A nanobody against bacterial CutA1

A tryptophan marks this site on CutA1, a bacterial divalent ion tolerance protein. It sits in a loop between a serine and a glycine, and the rest of the site includes a proline, polar helical residues and two aspartates on a strand.

Target sequence: MTDLDPIFVNIPVPTREEGKQLCHQLLEKDLCGTAKLHDNVHLMWKEENKVQGDDINLMTLKTTRGKLANIHEFILKNHSWGTPCIEVVPILADLC

Starting nanobody sequence: EVQLVESGGGLVQAGGSLRLSCVASGITLGNGMNAWYRQPPGNERDWVATIKGSSTNYADSVKGRFTVSRDNAKNTLYLQMNSLEPEDTATYYCWDDKNKIWGQGTLVTVSS

In silico complex, binder last:
Amino acid sequence: MTDLDPIFVNIPVPTREEGKQLCHQLLEKDLCGTAKLHDNVHLMWKEENKVQGDDINLMTLKTTRGKLANIHEFILKNHSWGTPCIEVVPILADLC
Amino acid sequence: EVQLVESGGGLVQAGGSLRLSCVASGITLGNGMNAWYRQPPGNERDWVATIKGSSTNYADSVKGRFTVSRDNAKNTLYLQMNSLEPEDTATYYCWDDKNKIWGQGTLVTVSS
Repeated sequence: MTDLDPIFVNIPVPTREEGKQLCHQLLEKDLCGTAKLHDNVHLMWKEENKVQGDDINLMTLKTTRGKLANIHEFILKNHSWGTPCIEVVPILADLC
Repeated sequence: EVQLVESGGGLVQAGGSLRLSCVASGITLGNGMNAWYRQPPGNERDWVATIKGSSTNYADSVKGRFTVSRDNAKNTLYLQMNSLEPEDTATYYCWDDKNKIWGQGTLVTVSS
């Protein structure tokens, strides 16, 4: 696996406005090739034996493995939640 | 009726200070996530500061100059803005994450 391997990075945000701002800044810094902002995502999880829910927005960045550390550092400094849950998904093939 | 109402905006000279208030009615802010955003003229709405429980976070551009706080007895979110710069000119909005609501905004104009 190399620094050039393509990945998706999923990052939740509380508002569409923040999502647009973060996506714009990440693209300006060449930290991703494209960014998608998914509106009206209903996030569900189990906490203290109860199913919880929240309405969020979800950023999906298409980028490379070598940029992941810099993306993480950027999010820690600029995300309104401080330390959101960041999920990384490998891409088997990018035929763009 | 559920609403957030910002106040305290106005015209101020660079280097000055303002304190913004956001009063919640119909909901309780409590220990939830509340935030300030701002929309500069002709631009998108940018994150400024967050309070969640007792924890606070700030955008780099305001760190050290702005302080977010919450008074649960008054059900009010505050933004203390010091050392204001012309680049701080914007409409400031409060956000309540639990109820997914925005205030209507208060305009801050910083003249050079």

All structures and effects described here come from computation, not experiment. Numbering is sequential along each chain, not by an antibody scheme. Each step modifies the best design so far, the template.

Initially, the nanobody's CDR1 and CDR2 meet the target loop carrying Ser80 and Trp81, while CDR3 reaches the target's Asp54 and Asp55. The framework contributes too: its Trp47 lies against target residues 78 to 80, and its Glu44 forms a salt bridge with Lys20.

The first step is M33H in CDR1, where the methionine packs against the target's Pro14 and Trp81. The variant's affinity is estimated to be close to the template's, so the template stays. Histidine keeps both contacts, while the binder's Thr50 loses a hydrogen bond to the target backbone and its Asn57 gains one, apparently an even trade.

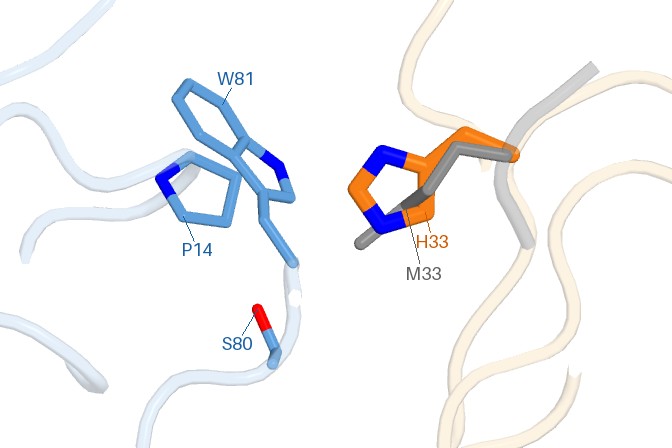
M33H beside target Pro14, Ser80 and Trp81, with the old side chain gray, the new one orange and target residues blue. Here and below, any dashes link polar atoms that lie close in one sampled model; the text goes by what most predictions agree on, which may be fewer bonds.

Next comes K52H/D97H. Lys52 in CDR2 has no steady contact, and Asp97 in CDR3 lies near the target's Asp54. Modelled binding appears enhanced, and this becomes the template. His97 packs on Pro14 and hydrogen-bonds to Asp54, while His52 finds no steady partner. The binder's Asn57 takes over from Thr50 in bonding to the Ser80 backbone. Relief of like-charge repulsion is the likely benefit, though neither replacement is isolated.

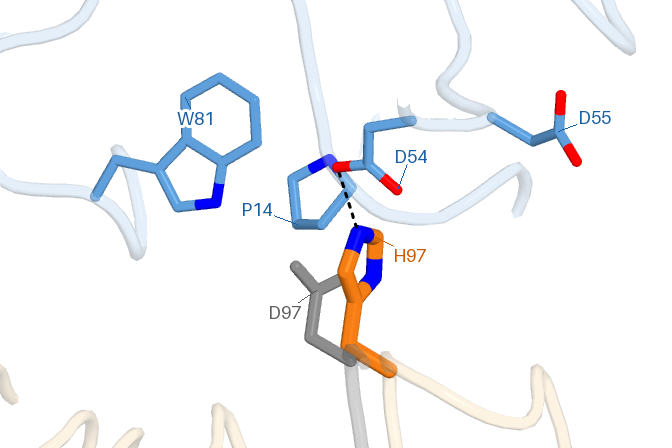
D97H with target Pro14, Asp54, Asp55 and Trp81.

K100S replaces a CDR3 lysine that forms a salt bridge with the target's Asp54, packs on Asp55 and bonds to its backbone. This binder is predicted to underperform the template badly, and it cannot be placed reliably on the target. Serine presumably lacks the reach and charge these aspartates call for.

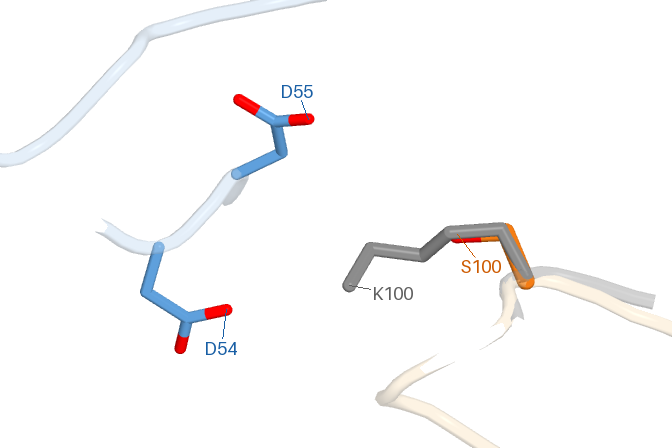
K100S near target Asp54 and Asp55.

In M33G/N57D, the methionine being replaced rests on the target's Trp81, and the CDR2 asparagine packs on Ser80 and bonds to its backbone. Predicted affinity falls sharply from the template's, leaving no trustworthy model of the complex. Glycine gives up side-chain packing and aspartate cannot donate a hydrogen bond as asparagine can; either might be responsible.

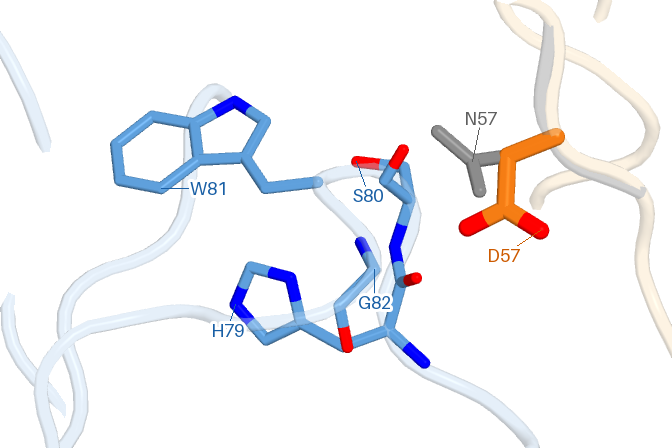
N57D overlaid on the template's pose, with target residues His79 to Gly82.

T50A alters a CDR2 threonine that now only grazes the target's Ser80. The variant's affinity is estimated to be higher than the template's, and Ala50 is carried forward. Alanine packs against Ser80, suggesting that a lone methyl group lets the surfaces settle together better than a branched side chain does.

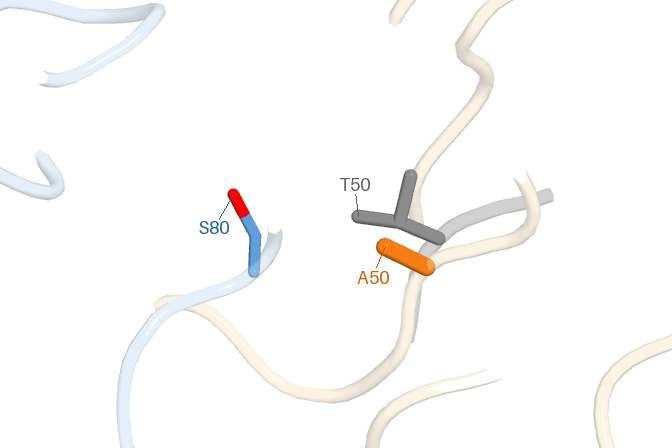
T50A beside target Ser80.

A50L/Y58K/W95Y changes that alanine, a CDR2 tyrosine brushing the target's Lys77, and a CDR3 tryptophan lying on Thr15. With these replacements, modelled binding appears greatly diminished, and no dependable pose emerges. Leucine may crowd Ser80, lysine may repel Lys77, and tyrosine offers a smaller ring, but the effects cannot be separated.

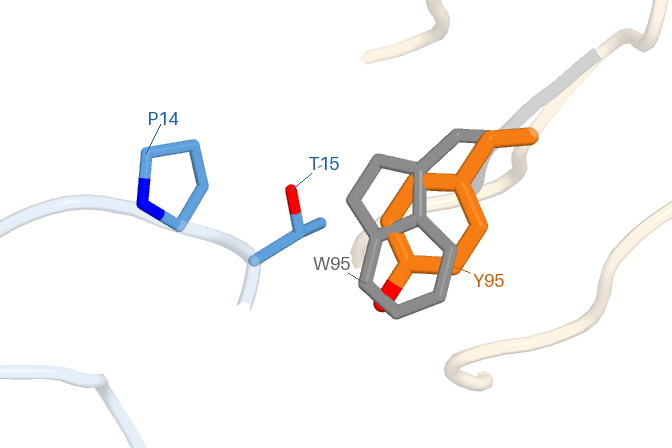
W95Y with target Pro14 and Thr15.

K100H returns to the lysine paired with the target's Asp54 and resting on Asp55. The binder is expected to underperform the template. Histidine packs on Asp55 and bonds to its backbone, but the salt bridge is gone, probably because the ring is shorter and mostly uncharged.

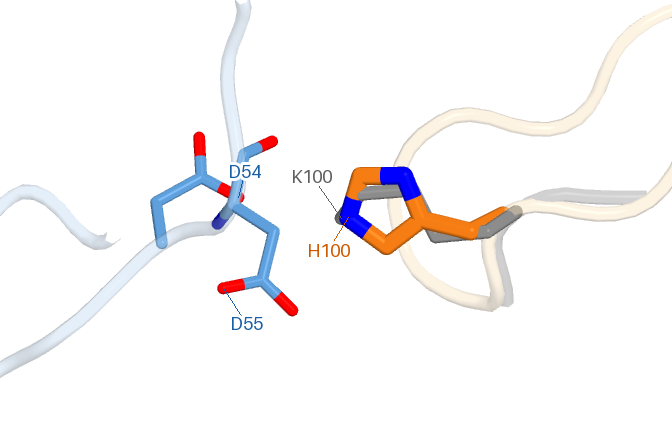
K100H next to target Asp54 and Asp55.

K100N puts an amide in place of the same lysine and its contacts with the two aspartates. Computed affinity drops far below the template's, and the binding geometry becomes uncertain. As with serine, polarity seems a poor substitute for a long, positive side chain.

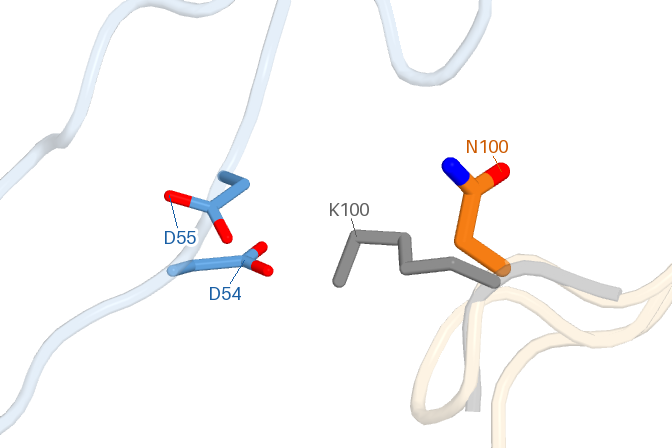
K100N superimposed on the template's pose, with target Asp54 and Asp55.

G32D/M33H changes two CDR1 neighbours: a glycine without steady contacts and the methionine on the target's Pro14 and Trp81. The pair's affinity is estimated to exceed the template's, and both are kept. His33 preserves that packing and adds contact and a hydrogen bond with Ser80, although the framework's Tyr37 and Trp47 let go of the target's Glu18. Asp32 has no steady partner. The new bond plausibly helps, but M33H alone was neutral earlier, so Asp32 or the intervening changes may matter.

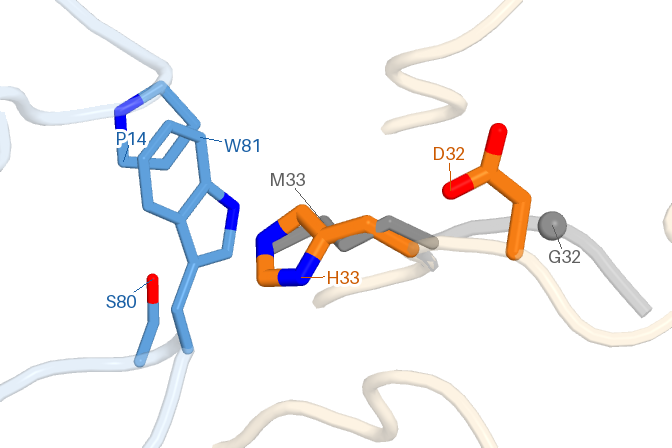
G32D and M33H with target Pro14, Ser80 and Trp81.

A50G/H52N/K100F replaces the alanine on the target's Ser80, a histidine that now packs on Trp81, and the lysine at Asp54. Modelled binding appears much weaker, with no convincing placement. Losing the salt bridge could suffice, judging from the single replacements of Lys100, though the other two also remove packing surface.

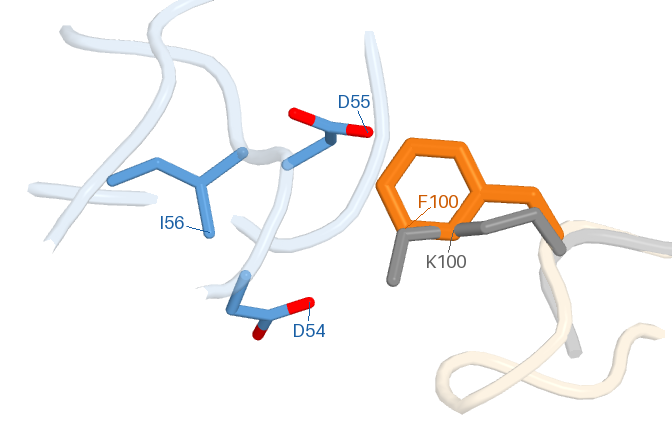
K100F laid onto the template's pose, with target Asp54, Asp55 and Ile56.

A50S/H52Y/N57T lies wholly within CDR2, where Ala50 and Asn57 meet the target's Ser80 and His52 meets Trp81. This binder is predicted to fall far short of the template, and its pose is unresolved. Three changes of shape or polarity against one short loop may spoil the fit, but none can be singled out.

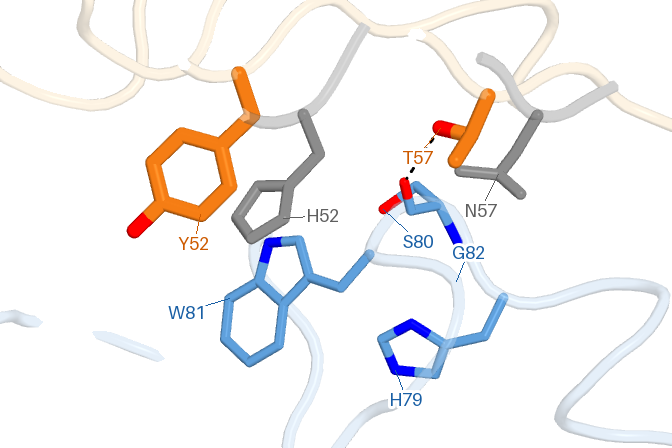
H52Y and N57T with target residues His79 to Gly82.

Y58Q/A59S involves the tyrosine skimming the target's Lys77 and an alanine with no steady contact. Predicted affinity decreases relative to the template. Gln58 still just reaches Lys77, and Ser59 brushes Gln21 and Asn78. The binder's Trp47 regains Glu18, but its Asn57 leaves Ser80 to bond with the His79 backbone, and that lost packing may be the cost.

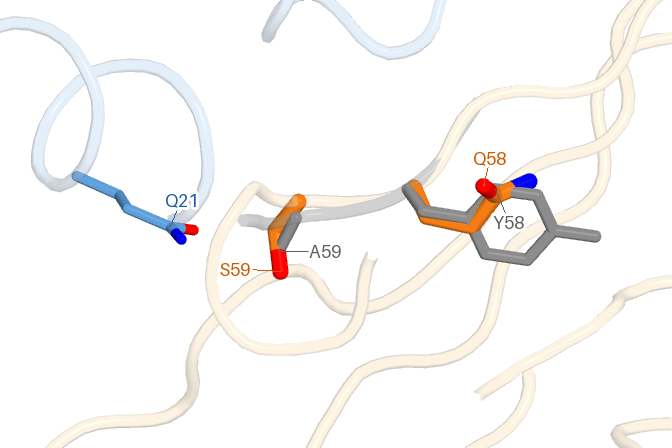
Y58Q and A59S with target Gln21.

N57D/K100S removes both the amide bonded to the target's Ser80 backbone and the lysine paired with Asp54. The variant's affinity is estimated to be far lower than the template's, with no credible pose. K100S alone had a similar effect, so this says little about Asp57.

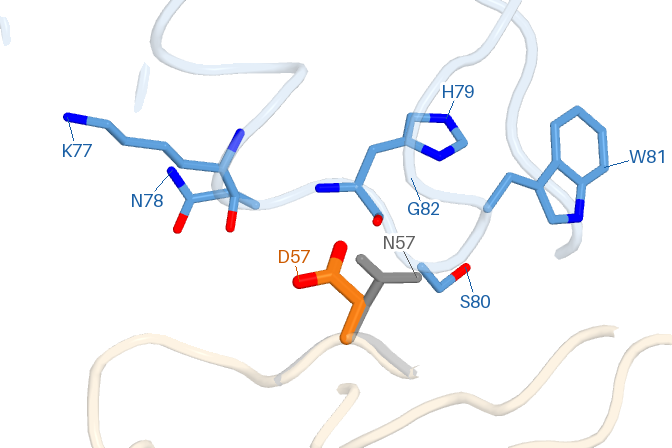
N57D placed on the template's pose, with target residues Lys77 to Gly82.

N57H/Y58V/A59V rewrites three consecutive CDR2 residues: the asparagine on the target's Ser80, the tyrosine grazing Lys77 and the alanine that lacks a partner. Modelled binding appears enhanced, giving a new template. His57 spreads across Ser80, Trp81 and Gly82, Val58 makes no steady contact, and Val59 just touches Gln21. In the framework, Arg45 gains a salt bridge with Glu17 and Trp47 packs on Glu18 and Gln21, while Lys63 loses a bond to the Lys77 backbone. Broader packing probably helps, though the credit belongs to the set.

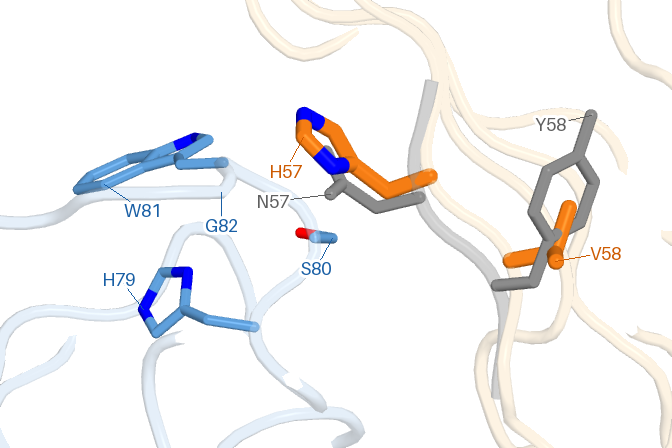
N57H and Y58V with target residues His79 to Gly82.

A50T/H97M changes the alanine on the target's Ser80 and the histidine that packs against and hydrogen-bonds to both Pro14 and Asp54. The binder is expected to underperform the template by a wide margin, and it has no well-defined pose. Methionine cannot donate those bonds, and threonine reverses an earlier gain, so both may contribute.

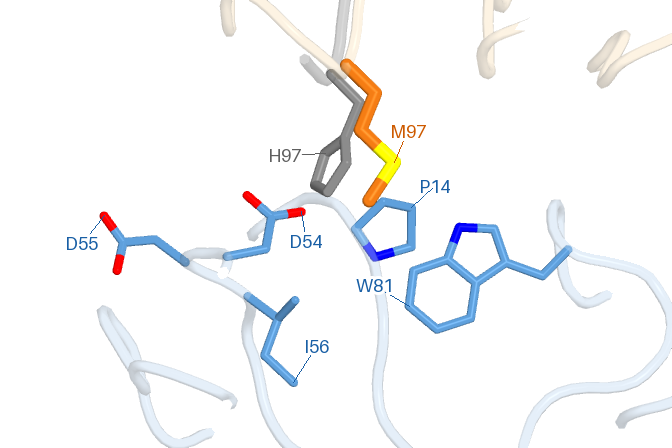
H97M among target Pro14, Asp54, Asp55, Ile56 and Trp81.

H33L replaces the histidine that packs on the target's Pro14, Ser80 and Trp81 and hydrogen-bonds to Ser80. Computed affinity decreases steeply from the template's. Leucine touches all three residues but makes no hydrogen bond, and the binder's Arg45 loses its salt bridge. The polar ring seems important here, though methionine served earlier without that bond, so leucine's branched shape may also fit poorly.

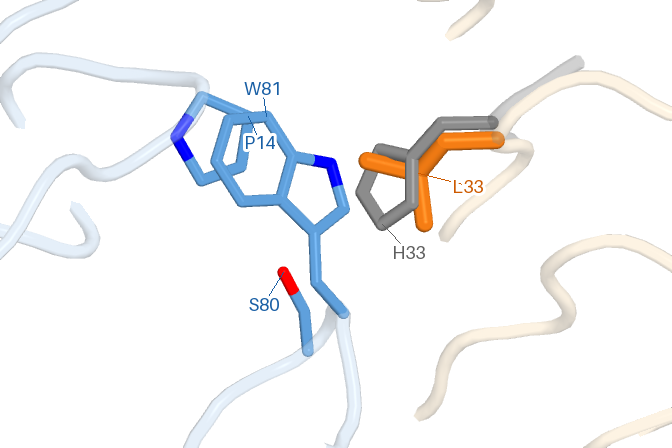
H33L against target Pro14, Ser80 and Trp81.

A50I/H57S/V59I alters the alanine on the target's Ser80, the histidine spanning Ser80 to Gly82, and the valine near Gln21. Affinity is estimated to be much lower than the template's, and the complex cannot be modelled with confidence. Crowding at position 50 and loss of the ring at 57 are both plausible causes.

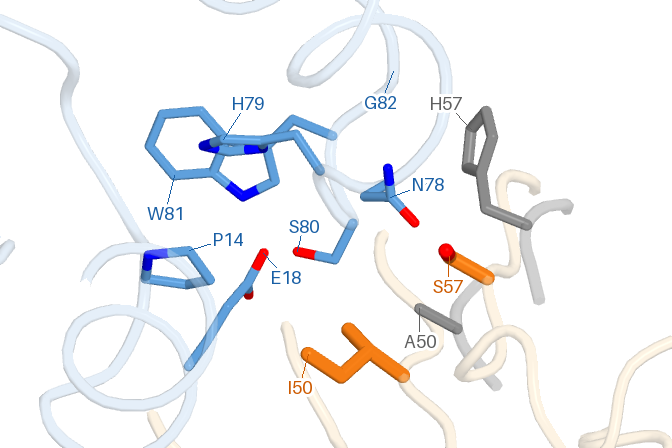
A50I and H57S with target Pro14, Glu18 and Asn78 to Gly82.

A50G removes only the methyl group resting on the target's Ser80. Without it, modelled binding appears severely diminished. Glycine hardly reaches Ser80, the binder's Trp47 loses its Gln21 packing and its bond to the Asn78 backbone, and His57 comes off Trp81. The methyl apparently supports the neighbouring contacts as well as its own.

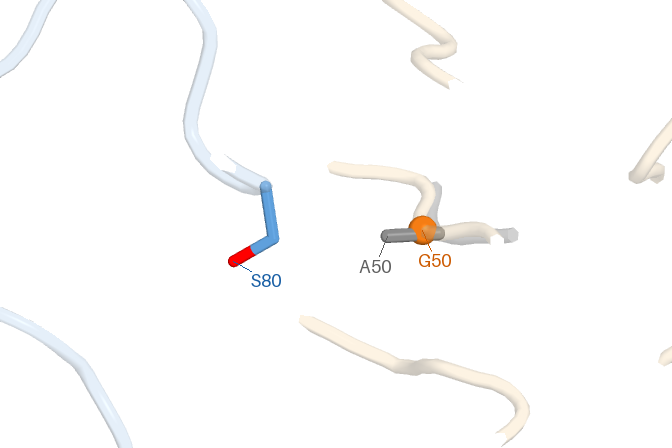
A50G next to target Ser80.

V59F changes the valine that lightly touches the target's Gln21. This binder is predicted to outbind the template and replaces it. Phenylalanine packs on Gln21, Gln25 and Asn78, His57 gains a hydrogen bond to the Trp81 backbone, and the framework's Asp60 bonds through its backbone to Asn78, although Arg45 loses its salt bridge. The ring probably covers helical surface that valine could not reach.

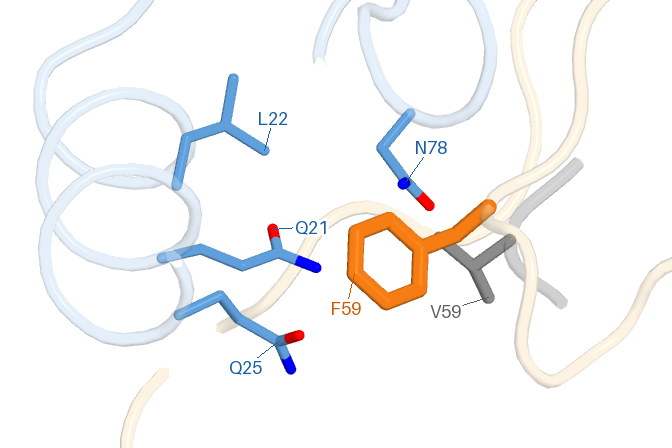
V59F with target Gln21, Leu22, Gln25 and Asn78.

The best design overall therefore carries G32D/M33H/T50A/K52H/N57H/Y58V/A59F/D97H. Its interface is modelled with confidence, and its predicted binding is far better than that of the start.

Final nanobody sequence: EVQLVESGGGLVQAGGSLRLSCVASGITLGNDHNAWYRQPPGNERDWVAAIHGSSTHVFDSVKGRFTVSRDNAKNTLYLQMNSLEPEDTATYYCWDHKNKIWGQGTLVTVSS

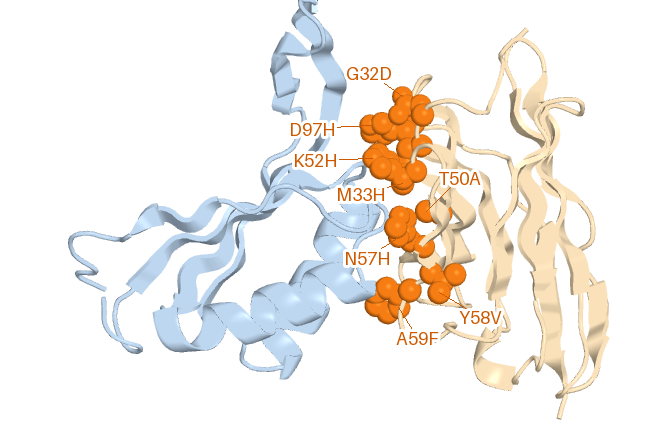
The final complex, with the target pale blue, the binder pale orange and side chains that differ from the start as orange spheres.

Around the target's Ser80 and Trp81, the predictions favor histidine rings at binder positions 33, 52 and 57, supplying packing and, at 33 and 57, hydrogen bonds, with a small alanine at 50. The support for His52 and His57 comes only from combined replacements. At the target's Asp54 they favor a long, positive Lys100 and a hydrogen-bond donor such as His97, and over Gln21, Gln25 and Asn78 an aromatic residue at 59. The framework's Tyr37, Glu44 and Trp47 also carry the interface but were never varied.

The predictions argue against neutral replacements of Lys100, leucine at 33, glycine at 50, and probably anything larger than alanine at 50 or an acidic side chain facing the target's Asp54.